The target is the signaling pathway modulator ZraP from Halomonas beimenensis: MGPGMMGGYGPGPEYGFWSLLNDDQREQARTLMQDFRDDQYERGGEMMALQRQLMALIHAEGDIDTDAVADTQARLAELQRQIWQEHRRLHRSLFELLDEEQRRRLSPQAEE

The starting binder is a nanobody, numbered sequentially along its chain: EVQLVESGGGLVQAGGSLRLSCVASGINVSNSYLAWYRQPPGNERDWVATIDEIFIDYADSVKGRFTVSRDNAKNTLYLQMNSLEPEDTATYYCWDNFNNIWGQGTLVTVSS

Predicted complex (target, then binder):
Amino acid sequence: MGPGMMGGYGPGPEYGFWSLLNDDQREQARTLMQDFRDDQYERGGEMMALQRQLMALIHAEGDIDTDAVADTQARLAELQRQIWQEHRRLHRSLFELLDEEQRRRLSPQAEE
Amino acid sequence: EVQLVESGGGLVQAGGSLRLSCVASGINVSNSYLAWYRQPPGNERDWVATIDEIFIDYADSVKGRFTVSRDNAKNTLYLQMNSLEPEDTATYYCWDNFNNIWGQGTLVTVSS
């Protein structure tokens, strides 16, 4: 049976968020997570390309083109921000799979 | 600066177990989106498992045999691999999605 119960561990498929999902919802969640993974792998390639561009600019002969360096650094920062936003959107999409009853189970209830 | 360093790989017989470690610096494993990937000889990198603040997920080929966990005090991500099969032979990498940082990898060889 799945993940441990130690502090600092996130919920596993057998606990928390996953335990609330029915089979259809689990299938949808897996699709969302797979699509996110594939997209983030591509974003890693984009980030690597910009990092290579930055290194080329820094090691170019002559005076460093400070405007091009700054522009490349700004594009890297924007890409990192986009990655973070996409991560937050994934979590939102996952929670939107829950019906009203399931959402109540995630929050403390006033009564049993 | 974010750094990830894997260790724990080695030679093991089929049916055996190994625990891989990924020591992180520059991030906190407790609130990061981290993954294990593996690259079998002569093949592309394959996703193995992902952990973040709300979920853990596993590739179907390793589900029930592999477990991801974290030790926040040591800032370390673990991959416990049980019931190893020759098909699990690969270089295993940990990956930080937000920063697109990969570790150097650790080789796991499973013999029959």

The site is mostly helical. On the target, it runs from R30, M33 and R37 through Q40, Y41 and G44, and includes a neighboring stretch bearing H87, L90, H91, L94 and F95. All structures and effects described here come from computational prediction, not from measurement. Each mutant is compared with the template, the best design up to that point.

Q: What does Y58F do in the binder's CDR2?

A: It is expected to hurt. Y58 rests against target P13, whereas phenylalanine, lacking only the hydroxyl, finds no lasting contact. The nanobody shifts, trading the salt bridge between its E53 and target R88 for one between its D60 and target R30.

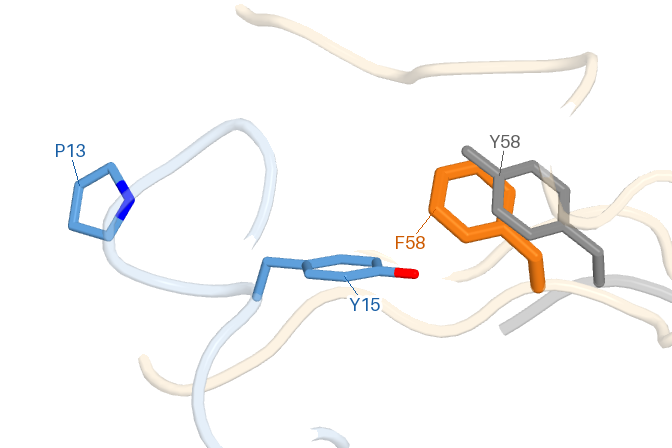
Y58F near target P13 and Y15, with the old side chain gray, the new one orange and target residues blue. Each close-up shows one of several predicted models, with close polar atoms joined by dashes; the description keeps to bonds found in a majority of the models.

Q: How does I54W, also in CDR2, fare?

A: This mutant is predicted to bind better and becomes the template. Isoleucine touches target H91 and F95; tryptophan keeps both and adds F17, L94 and L106. Its broad ring probably covers more of this largely nonpolar patch, outweighing the loss of binder E53's contacts with target R88 and H91.

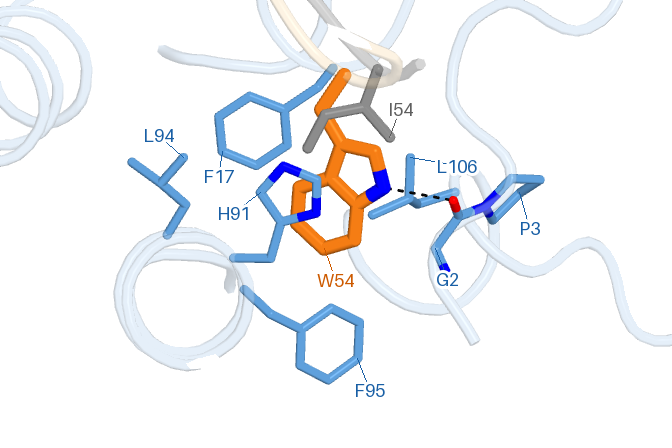
I54W with target residues including F17, H91, L94, F95 and L106.

Q: What about lengthening a CDR2 acid with D57E?

A: The calculation is essentially indifferent, so D57 stays. Both side chains lie against target M33, while the salt bridge moves from target R30 to R37. One arginine partner seems about as good as the other.

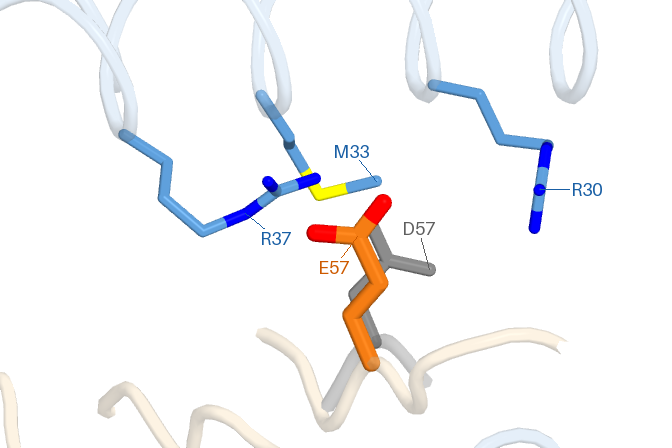
D57E with target R30, M33 and R37.

Q: What follows from N97F in CDR3?

A: It is predicted to destabilize the complex greatly. N97 sits against target Q40 and hydrogen-bonds to it. Phenylalanine cannot make that bond and needs more room, which may explain why no reliable binding arrangement emerges.

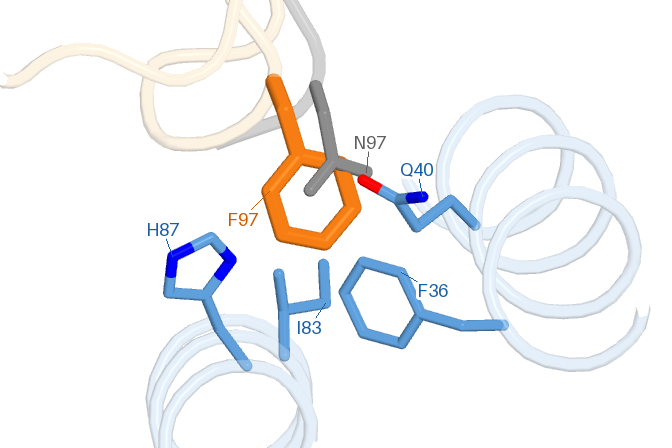
N97F with target F36, Q40, I83 and H87.

Q: How does F55M in CDR2 compare?

A: It is far inferior by the score. F55 nestles against target M33, L90 and L94. Methionine reaches F17 and W18 but gives up L90, and binder D57 loses touch with target M33. A flexible chain may fill this spot less well than a flat ring.

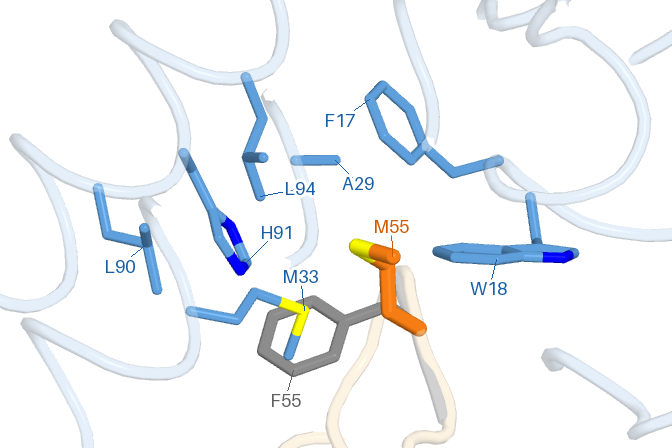
F55M with target residues including F17, W18, M33, L90 and L94.

Q: And I56H, next door?

A: The calculation disfavors it. In this template I56 has no consistent partner. Histidine touches target M6 and hydrogen-bonds to the backbone of M6 and G7, while its own backbone bonds to target W18. The binder also moves, and the added bonds bring no net benefit.

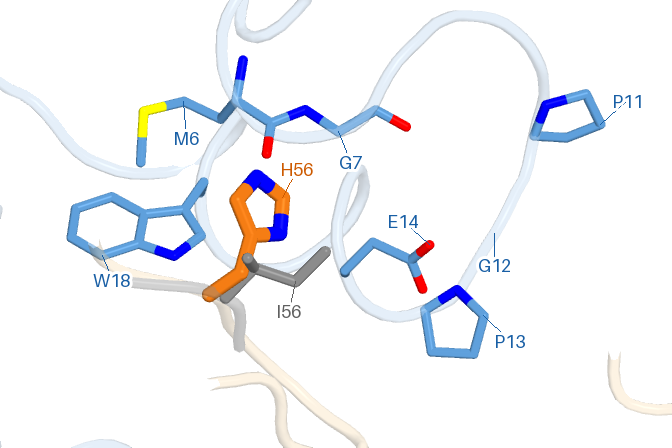
I56H with target residues including M6, G7 and W18.

Q: What happens with N99W in CDR3?

A: Much worse binding is predicted. N99 only grazes target M47, Q51 and Q80, yet with tryptophan the binder cannot be placed with confidence. A lightly engaged position does not necessarily have room to spare.

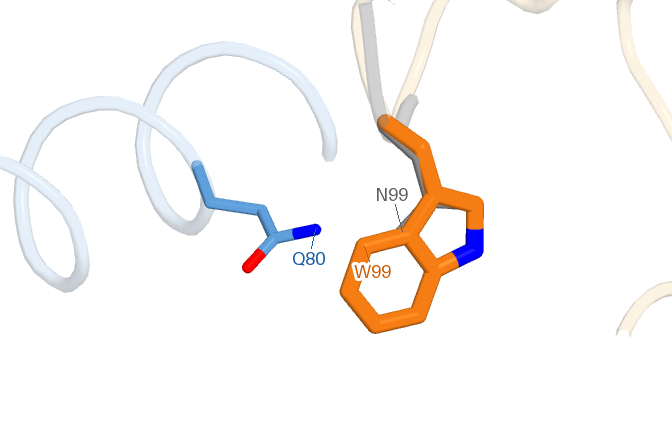
N99W laid onto the template's pose, near target Q80.

Q: What is the effect of N100F, one step along CDR3?

A: It is expected to hurt badly. N100 lies against target G44 and M47 and hydrogen-bonds to the G44 backbone. Phenylalanine adds M48 but forfeits that bond. The nanobody repositions: its W54 gains a backbone bond to target F17, but its Y37 and W102 leave target Y41, and its W95 leaves Q40. The ring may pry this side of the interface apart.

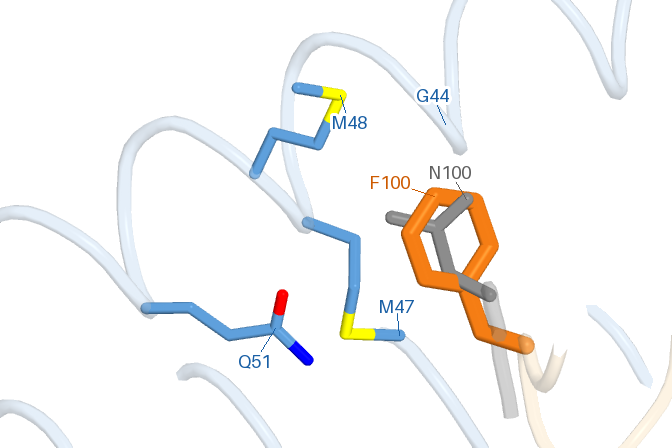
N100F with target G44, M47, M48 and Q51.

Q: Where does F98I in CDR3 lead?

A: The mutant is inferior by the score. F98 contacts target I83, W84 and H87. Isoleucine makes a backbone hydrogen bond to target Q80 but loses I83, suggesting that the larger ring spans this surface better.

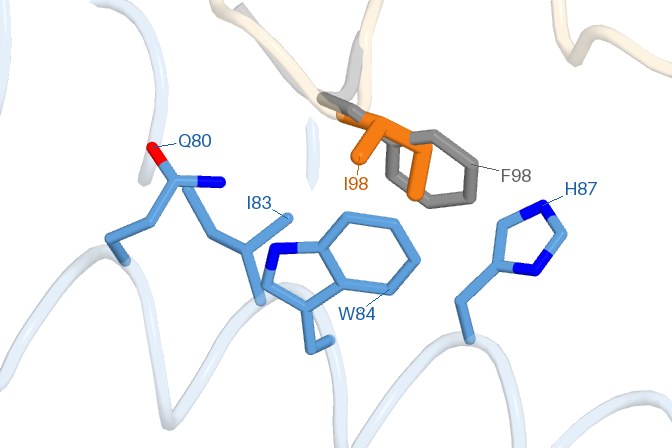
F98I with target Q80, I83, W84 and H87.

Q: What does adding a hydroxyl through F55Y do?

A: The calculation strongly disfavors it. Tyrosine touches the same target residues, M33, L90 and L94, although the binder shifts. The contacts alone do not explain the drop; a hydroxyl may be costly in such greasy surroundings.

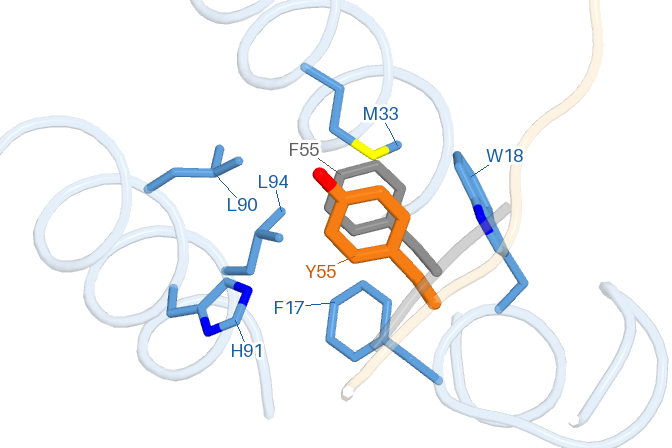
F55Y with target residues including M33, L90 and L94.

Q: How does W54H turn out?

A: It is predicted to bind far worse. Tryptophan spreads across target F17, H91, L94, F95 and L106, whereas histidine yields no dependable pose. Being smaller and more polar than tryptophan, and more polar than the original isoleucine, it likely suits this patch poorly.

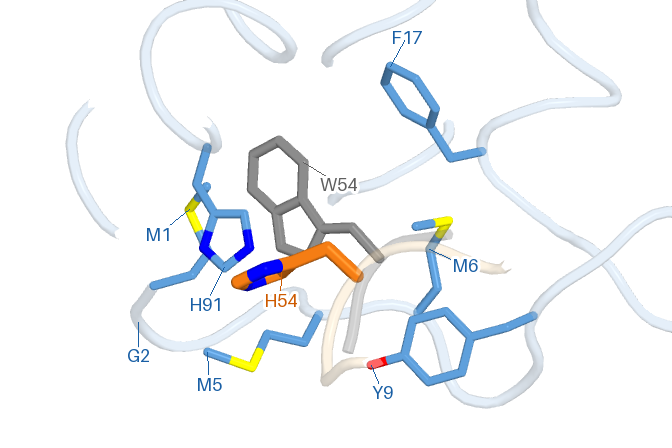
W54H with target residues including Y9, F17 and H91.

Q: What about W95F in the binder's CDR3?

A: This mutation is predicted to destabilize the complex. W95 leans on target Q40, and the smaller ring keeps no stable contact. As the binder moves, its Y33 picks up Q40 and its D52 settles against target H87. However, binder N97 loses its bond to Q40, D57 its bridge to target R30, and Y37 its contact with target Y41.

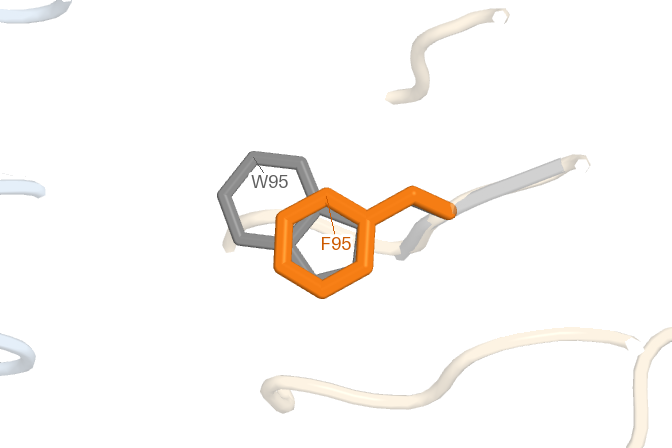
W95F with the old binder laid onto the new pose and no target residue close enough to draw.

Q: How is Y33H in CDR1 judged?

A: It is expected to hurt severely. Histidine retains tyrosine's contacts with target F36 and H87 and adds a hydrogen bond to H87, while the backbone of binder I56 bonds to target W18. These contacts do not account for the loss, though the smaller ring may cover less surface.

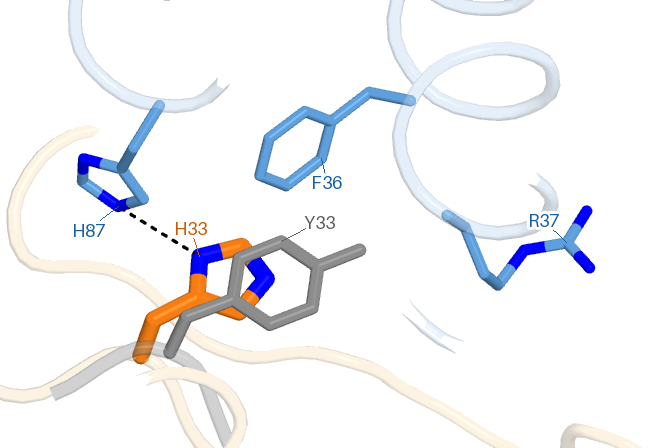
Y33H with target F36, R37 and H87.

Q: What does D52N do in CDR2?

A: The calculation disfavors it heavily. D52 hydrogen-bonds to target H87 and H91, and with asparagine no convincing complex forms in the model. Since the two are nearly the same size, the charged carboxylate, which accepts hydrogen bonds on both oxygens, is probably what matters.

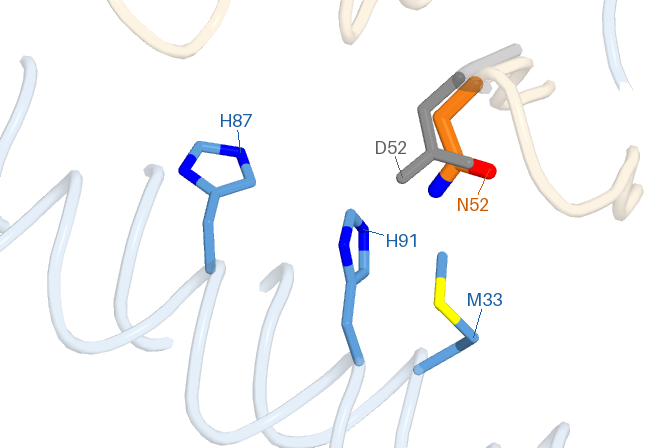
D52N with target M33, H87 and H91.

Q: What comes of F55V?

A: Far worse binding is predicted, with no trustworthy placement of the nanobody. Valine is hydrophobic but presumably too short to bridge target M33, L90 and L94 as phenylalanine does.

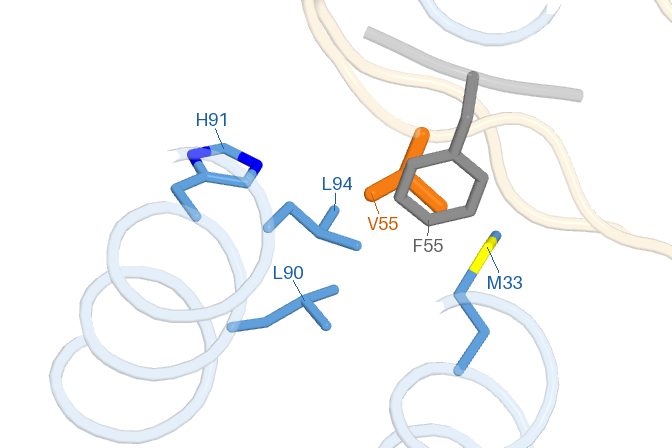
F55V with target M33, L90, H91 and L94.

Q: And N99T?

A: This mutant is far inferior by the score. Of asparagine's faint contacts with target M47, Q51 and Q80, threonine retains only M47, which hardly explains so large an effect. With both a bulky and a small replacement disfavored, asparagine may support the shape of CDR3.

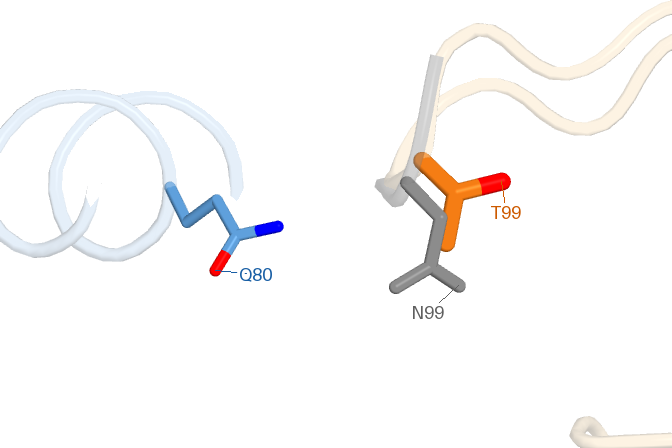
N99T near target Q80.

Q: How does D52Q compare?

A: It is predicted to destabilize the complex sharply, leaving the pose uncertain. Like asparagine, glutamine is a neutral amide, reinforcing the inference that target H87 and H91 prefer an acidic partner.

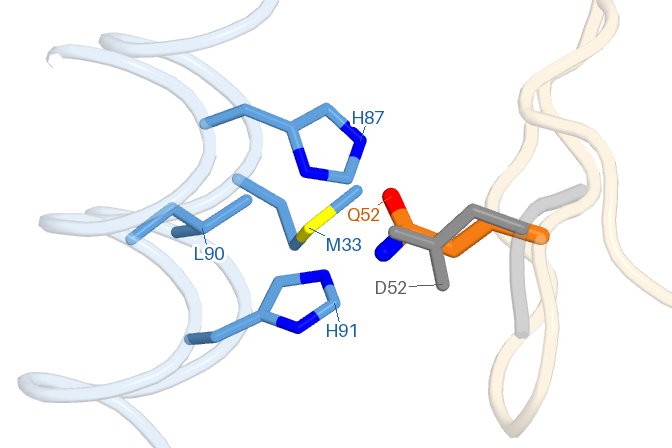
D52Q with target M33, H87, L90 and H91.

Q: What is the result of S32N in CDR1?

A: The calculation favors it, and it joins I54W in the template. Neither serine nor asparagine holds a regular contact with the target, so direct interactions do not explain the gain. The binder shifts, hinting at an indirect effect through the loop.

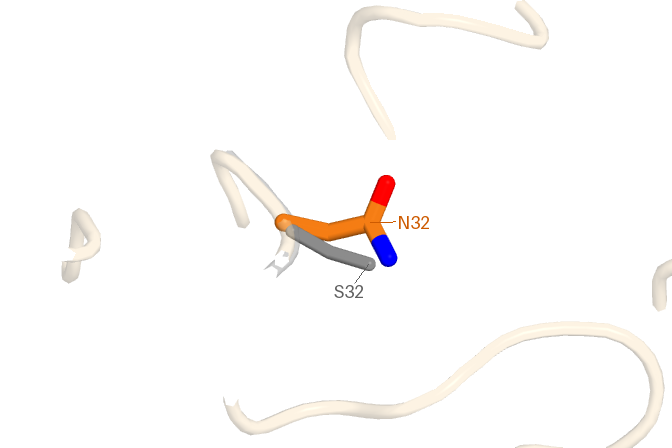
S32N, with no target residue close enough to draw.

Q: What does F55W do?

A: It is expected to hurt. Tryptophan keeps target M33, L90 and L94 and adds F17 and H91, and the backbone of binder I56 bonds to target W18. More contacts need not mean a better fit: this spot appears to suit phenylalanine's size and wholly nonpolar ring.

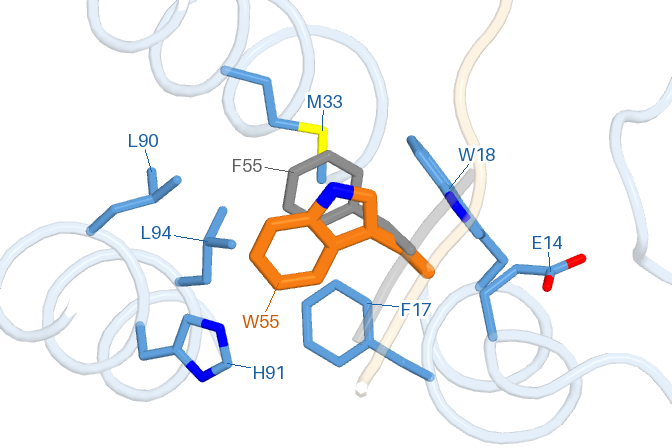
F55W with target residues including F17, M33, L90, H91 and L94.

The best design overall is S32N+I54W, predicted to bind far better than the starting nanobody, with moderate confidence in its modelled interface: EVQLVESGGGLVQAGGSLRLSCVASGINVSNNYLAWYRQPPGNERDWVATIDEWFIDYADSVKGRFTVSRDNAKNTLYLQMNSLEPEDTATYYCWDNFNNIWGQGTLVTVSS

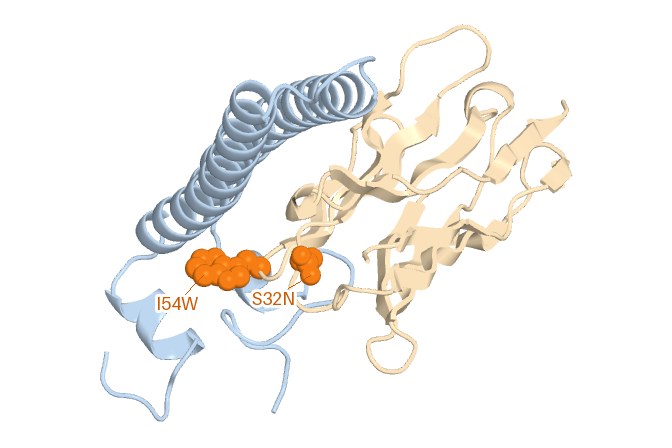
The final complex, with the target pale blue, the binder pale orange and the S32N+I54W side chains as orange spheres.

For this target, the predictions favor a CDR2 with tryptophan at 54 over target F17, H91, L94 and F95, and phenylalanine at 55 against target M33, L90 and L94. They favor aspartate at binder 52 for target H87 and H91, and accept either acid at 57 near target R30 and R37.

Elsewhere on the binder, they favor keeping the rings of Y33, Y58, W95 and F98, along with N97 for target Q40 and N100 for the target G44 backbone. Asparagine is also preferred at 32 and 99, for reasons the contacts leave unclear. Framework Y37 and W102 rest on target Y41, and W47 on target R37, though none is tested by mutation.

The calculations argue against neutralizing D52, putting a small polar ring at 54, replacing F55 or swapping the CDR3 asparagines for bulky aromatics. Extra contacts alone are a poor guide, since several mutants gain them and are still predicted to bind worse.